Scientist: The target is a DUF86 domain-containing protein from Eubacteriales: MPRIEDSERDINIISHILDYCRDIETTHAEFSRSKEKFFLTRTYQNAVGMCVLQIGELVKHLSPAFTKAHPSIDWRSAARARDIYAHHYGRMDFEIAWETATTVIDELTAFCEEYLS

The starting nanobody, numbered sequentially rather than by an antibody scheme, is: QVKLEESGGGLVQAGGSLRLSCAASERIFSDSSVAWFRQAPGAEREFVAVIFWNGGKTYYADSVKGRFTISRDNAKVTVYLQMNNLKREDTAVYFCAVQREGNQALGPEDMDYWGQGTQVTVSS

Colleague: All structures and binding effects here are predictions from modelled interfaces, not measurements.

Scientist: What is your verdict on p.Tyr59Asp in the binder: a help, a hindrance, or neither?

Colleague: A large predicted hindrance. Tyr59, in CDR2, rests against the target's Phe39, Phe94 and Glu95, whereas the aspartate variant has no reliable bound arrangement. A short acid is probably a poor partner for aromatic rings and a neighbouring negative charge.

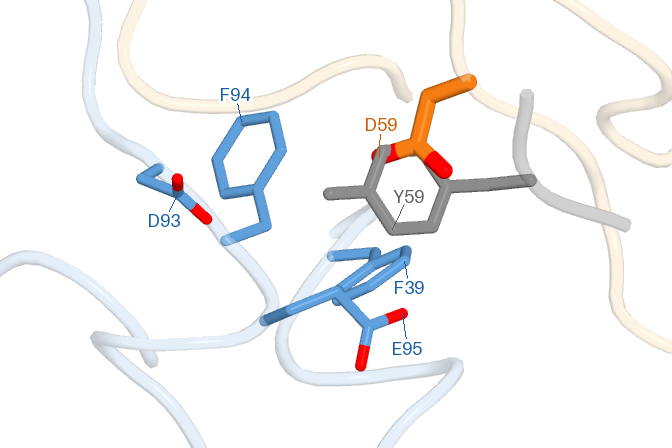
The p.Tyr59Asp site, with the old side chain gray, the new one orange, and target residues Phe39, Asp93, Phe94 and Glu95 blue. Here and below, any dashes link polar atoms that lie close in one sampled model; the description keeps to bonds found in a majority of the models.

Scientist: If p.Ala105Lys goes in instead, is the complex more or less stable?

Colleague: Far less stable, by prediction. Ala105, in CDR3, nestles against the target's Thr41 and Arg42. With lysine the binder cannot be placed confidently, perhaps because a long, positive side chain is crowded beside that arginine.

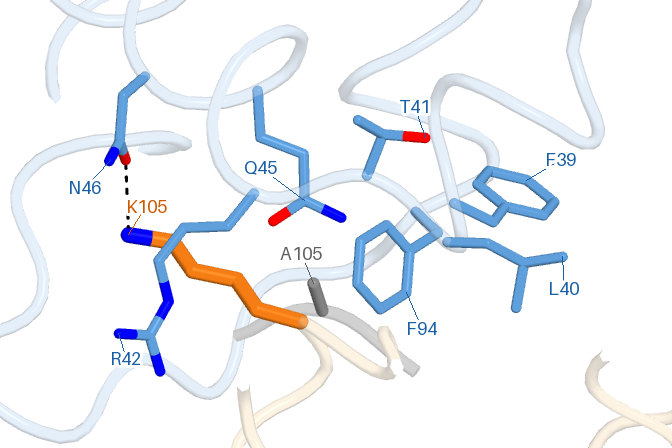
The p.Ala105Lys site with target residues including Thr41, Arg42 and Gln45.

Scientist: Does p.Ala105Gln make the binder stickier?

Colleague: No, it is predicted to be much less sticky. Alanine's fit against target Thr41 and Arg42 again gives way to an uncertain placement. Glutamine is neutral, which suggests that size matters even without a charge.

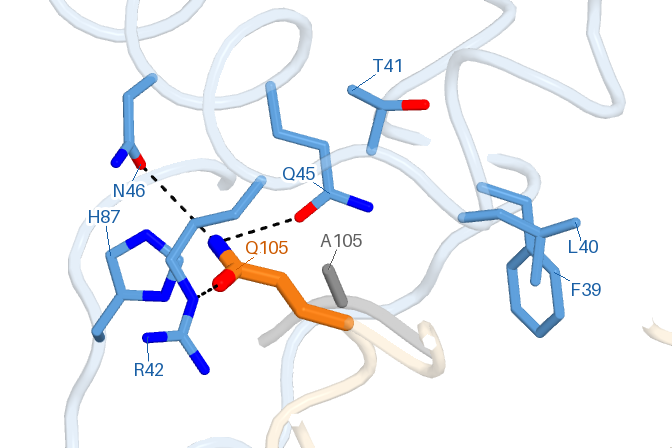
The p.Ala105Gln site with target residues including Thr41, Arg42 and Gln45.

Scientist: Does p.Leu106Trp retain less affinity than the reference, our best design so far?

Colleague: No, it holds more predicted affinity and replaces the starting design as the reference. This CDR3 position keeps its backbone hydrogen bond and packing with target Phe39, but stops touching target Phe94. The binder's Phe52 now also meets Phe39, so a better aromatic cluster around that residue may explain the gain.

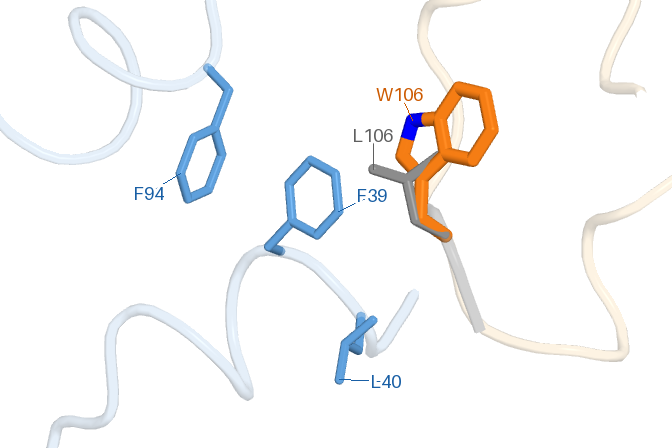
The p.Leu106Trp site with target residues Phe39, Leu40 and Phe94.

Scientist: Are p.Asn103Tyr and p.Ala105Tyr together a help, a hindrance, or neither?

Colleague: A severe hindrance to modelled binding. The binder's Asn103 touches target Met92 and hydrogen-bonds to its backbone, while Ala105 lies against target Thr41 and Arg42. With the tyrosines, no dependable complex emerges. Crowding at 105 would fit the earlier steps, but either substitution could contribute.

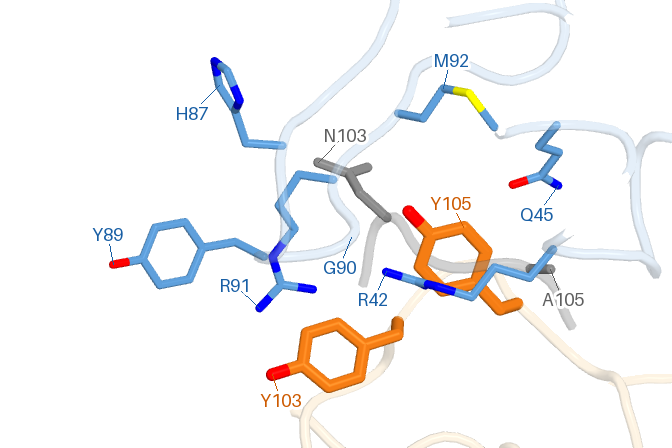
The p.Asn103Tyr and p.Ala105Tyr sites with target residues including Arg42, Gln45 and Met92.

Scientist: With p.Ala105Thr and p.Gly107Ser, would the complex be more or less stable?

Colleague: Much less stable, as computed. In the reference, Ala105 meets target Thr41 and Arg42, and Gly107 bonds backbone to backbone with target Leu40. The variant's placement is too uncertain to assign contacts. Both substitutions add bulk where CDR3 seems to have little room, though this step cannot separate them.

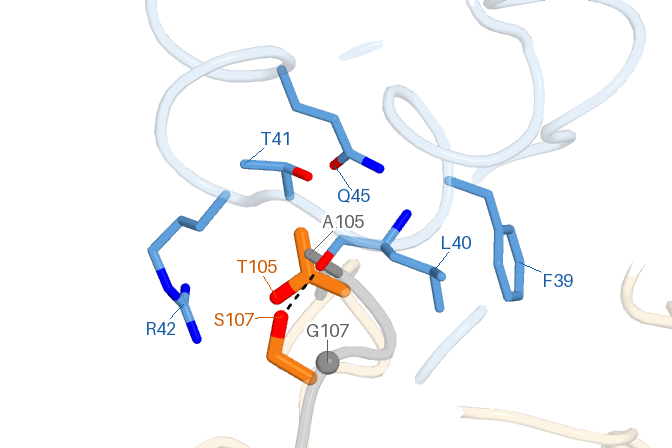
The p.Ala105Thr and p.Gly107Ser sites with target residues including Leu40, Thr41 and Arg42.

Scientist: Does combining p.Ser32Thr with p.Asp110Tyr make the binder stickier?

Colleague: Yes, stickier in the prediction, and both join Trp106 in the reference. CDR3 position 110 trades a salt bridge with target Arg42 for packing against it and a hydrogen bond to its backbone. Position 32, in CDR1, makes no consistent target contact before or after. Tyrosine can suit arginine's long side chain, but neither substitution is tested alone, so the credit belongs to the pair.

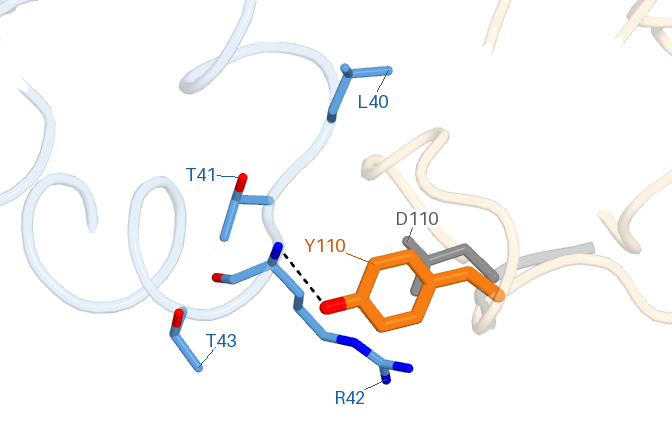
The p.Asp110Tyr site with target residues Leu40, Thr41, Arg42 and Thr43.

Scientist: Does p.Ala105Gly retain less affinity than this reference?

Colleague: Yes, its expected affinity is lower. Without alanine's methyl group against target Thr41 and Arg42, the position only grazes the surface. The binder's Gln104 gains contact with target Arg42, and its Trp106 gains a backbone hydrogen bond to target Leu40. These apparently cannot offset the lost packing and possibly looser loop.

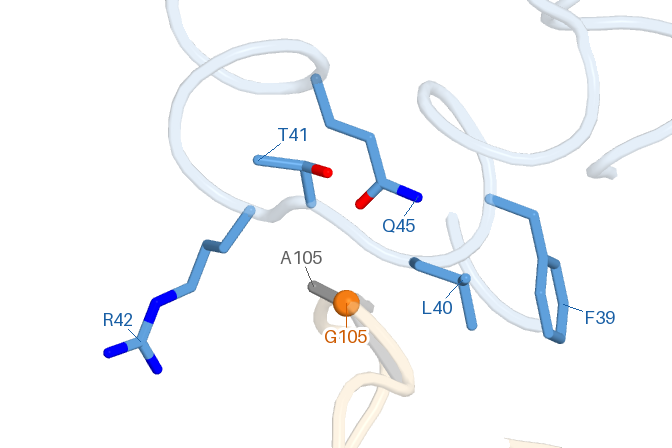
The p.Ala105Gly site with target residues including Leu40, Thr41 and Arg42.

Scientist: How do you judge p.Gly107Glu: help, hindrance, or neither?

Colleague: A major predicted hindrance. Glutamate touches target Thr41, but glycine's backbone bond to target Leu40 disappears. The binder's Trp106 and Tyr110 also lose their hydrogen bonds to the backbones of target Phe39 and Arg42, and its Phe52 leaves target Arg91. Accommodating a side chain here probably displaces the loop.

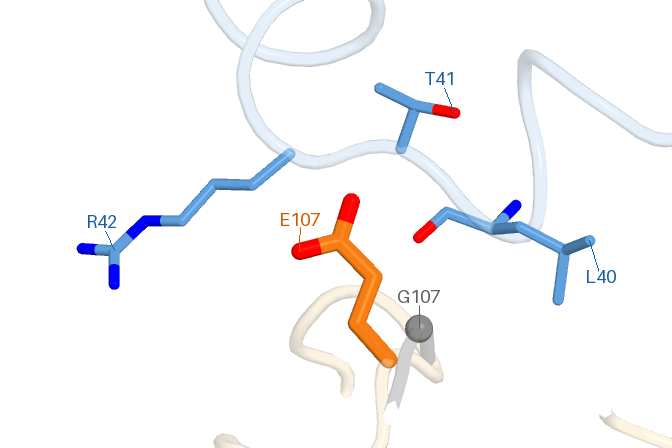
The p.Gly107Glu site with target residues Leu40, Thr41 and Arg42.

Scientist: Would p.Gln104Arg leave the complex more or less stable?

Colleague: About equally stable in the model, so the reference keeps glutamine. This CDR3 position retains its backbone hydrogen bond to target Gln45 and exchanges packing against target Met92 for a hydrogen bond to target Asn46. The trade seems roughly even.

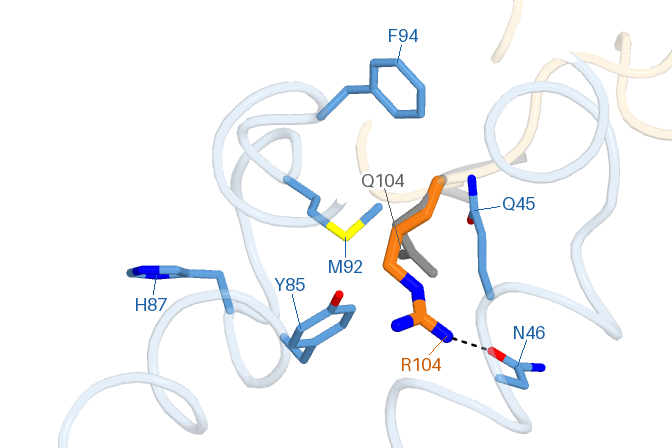
The p.Gln104Arg site with target residues including Gln45, Asn46 and Met92.

Scientist: Does p.Ala105Thr on its own make the binder stickier?

Colleague: No, far less sticky by prediction. Threonine still meets target Thr41 and Arg42 and also reaches Gln45. However, the binder's Tyr110 loses its hydrogen bond to target Arg42, and its Phe52 loses contact with target Arg91. The branched side chain may act as a wedge, adding local contact while disturbing the wider fit.

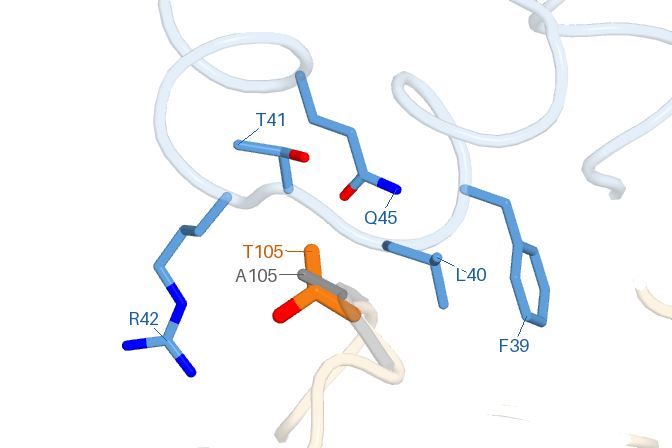
The p.Ala105Thr site with target residues including Thr41, Arg42 and Gln45.

Scientist: Does the p.Asn103Leu variant retain less affinity than the reference?

Colleague: Yes, less computed affinity. In the current reference, CDR3's Asn103 only brushes target Arg42. Leucine makes fuller contact there, but the binder's Phe52 parts from target Arg91. A small polar side chain may suit this charged neighbourhood better than a greasy one.

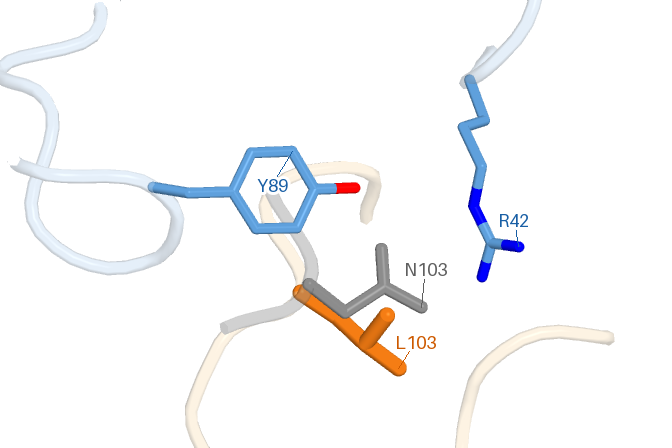
The p.Asn103Leu site with target residues Arg42 and Tyr89.

Scientist: What is the verdict on p.Tyr59His with p.Gly102Ile?

Colleague: A predicted hindrance. Histidine keeps tyrosine's contact with target Phe39 and adds Phe94, but the binder's Val50 loses Phe39, and its Asp62 loses a backbone hydrogen bond to target Glu36. CDR3 position 102 has no lasting target contact either way. The cost could come from the changed ring, a more constrained loop, or both.

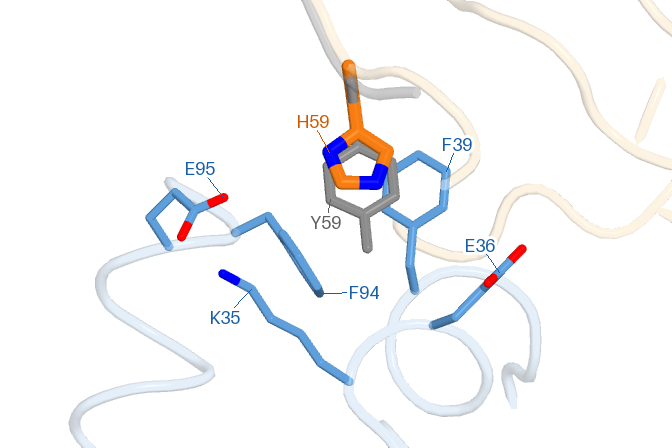
The p.Tyr59His site with target residues including Glu36, Phe39 and Phe94.

Scientist: If p.Asn54Ser goes in, is the complex more or less stable?

Colleague: Its modelled stability is about the same, and the reference stands. Asn54, in CDR2, hydrogen-bonds to target Arg91 through both backbone and side chain, while serine makes no persistent contact. Those bonds may be worth little overall, as often happens when water can replace them.

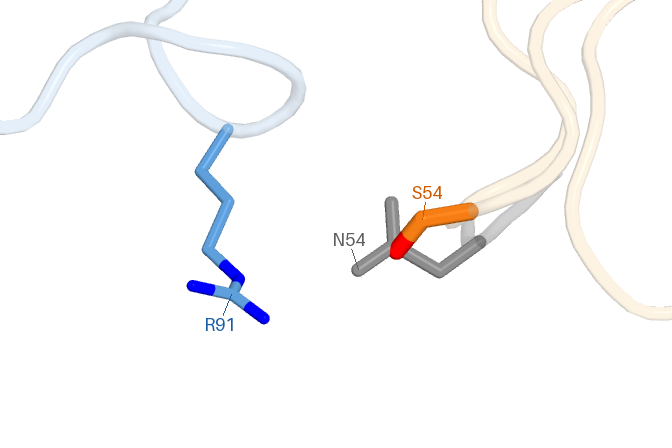
The p.Asn54Ser site with target residue Arg91.

Scientist: Is the binder stickier with p.Tyr110Val?

Colleague: No, it is expected to be less sticky. Valine still lies against target Arg42, but its side chain cannot supply tyrosine's hydrogen bond to that backbone. This suggests that the ring's reach and its hydroxyl offer more than simple hydrophobic contact.

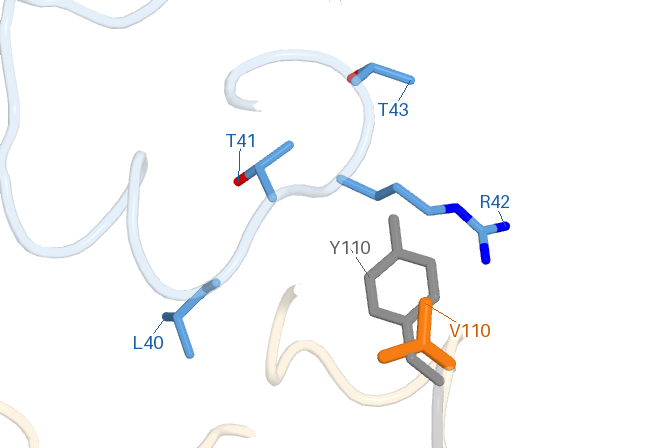
The p.Tyr110Val site with target residues Leu40, Thr41, Arg42 and Thr43.

Scientist: Does p.Ser33Gly retain less affinity than the reference?

Colleague: No, it holds more predicted affinity and becomes the reference. Neither serine nor glycine at this CDR1 position steadily touches the target, so the contacts do not explain the gain.

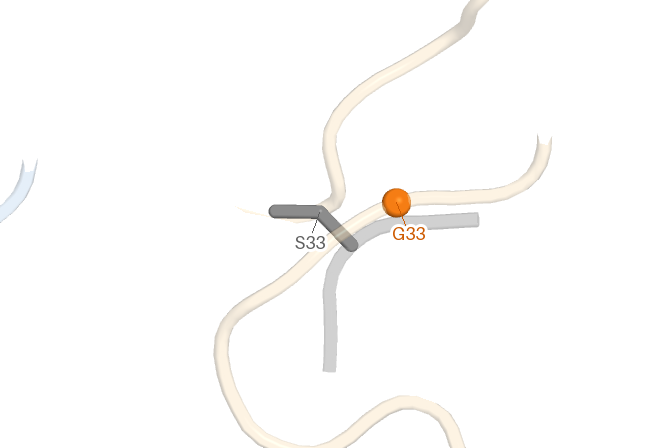
The p.Ser33Gly site, with no target residue close enough to be drawn.

Scientist: Which design is best overall?

Colleague: The one carrying p.Ser32Thr, p.Ser33Gly, p.Leu106Trp and p.Asp110Tyr: QVKLEESGGGLVQAGGSLRLSCAASERIFSDTGVAWFRQAPGAEREFVAVIFWNGGKTYYADSVKGRFTISRDNAKVTVYLQMNNLKREDTAVYFCAVQREGNQAWGPEYMDYWGQGTQVTVSS

Its predicted binding is far better than the starting design's, with moderate confidence in the modelled interface.

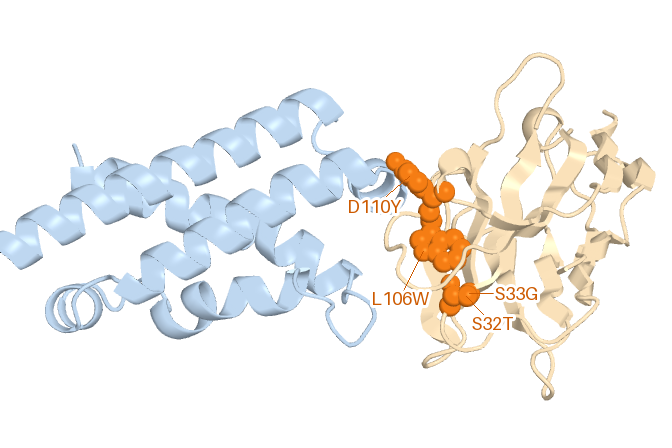
The whole final complex, with the target pale blue, the binder pale orange, and side chains that differ from the start as orange spheres.

Scientist: So what does this target want from a binder?

Colleague: The predictions favor a hydrophobic, largely aromatic surround for target Phe39, supplied by the binder's Phe47, Val50, Phe52, Tyr59 and Trp106. They also favor a close-fitting CDR3: Trp106 and Gly107 bond to the backbone of target Phe39 and Leu40, Ala105 tucks against target Thr41 and Arg42, and Tyr110 both touches and hydrogen-bonds to that arginine.

Around this core, the best design has Lys57 in a salt bridge with target Asp93, and Thr32 now hydrogen-bonding to target Arg91, though neither contact is tested alone. In the binder, glycine is preferred to serine at 33, while Ser54 and Arg104 are tolerated.

The predictions argue against enlarging or shrinking alanine at binder position 105, an acid at 59 or 107, leucine at 103 and valine at 110. Above all, they discourage adding a local contact at the expense of the surrounding packing and backbone hydrogen bonds.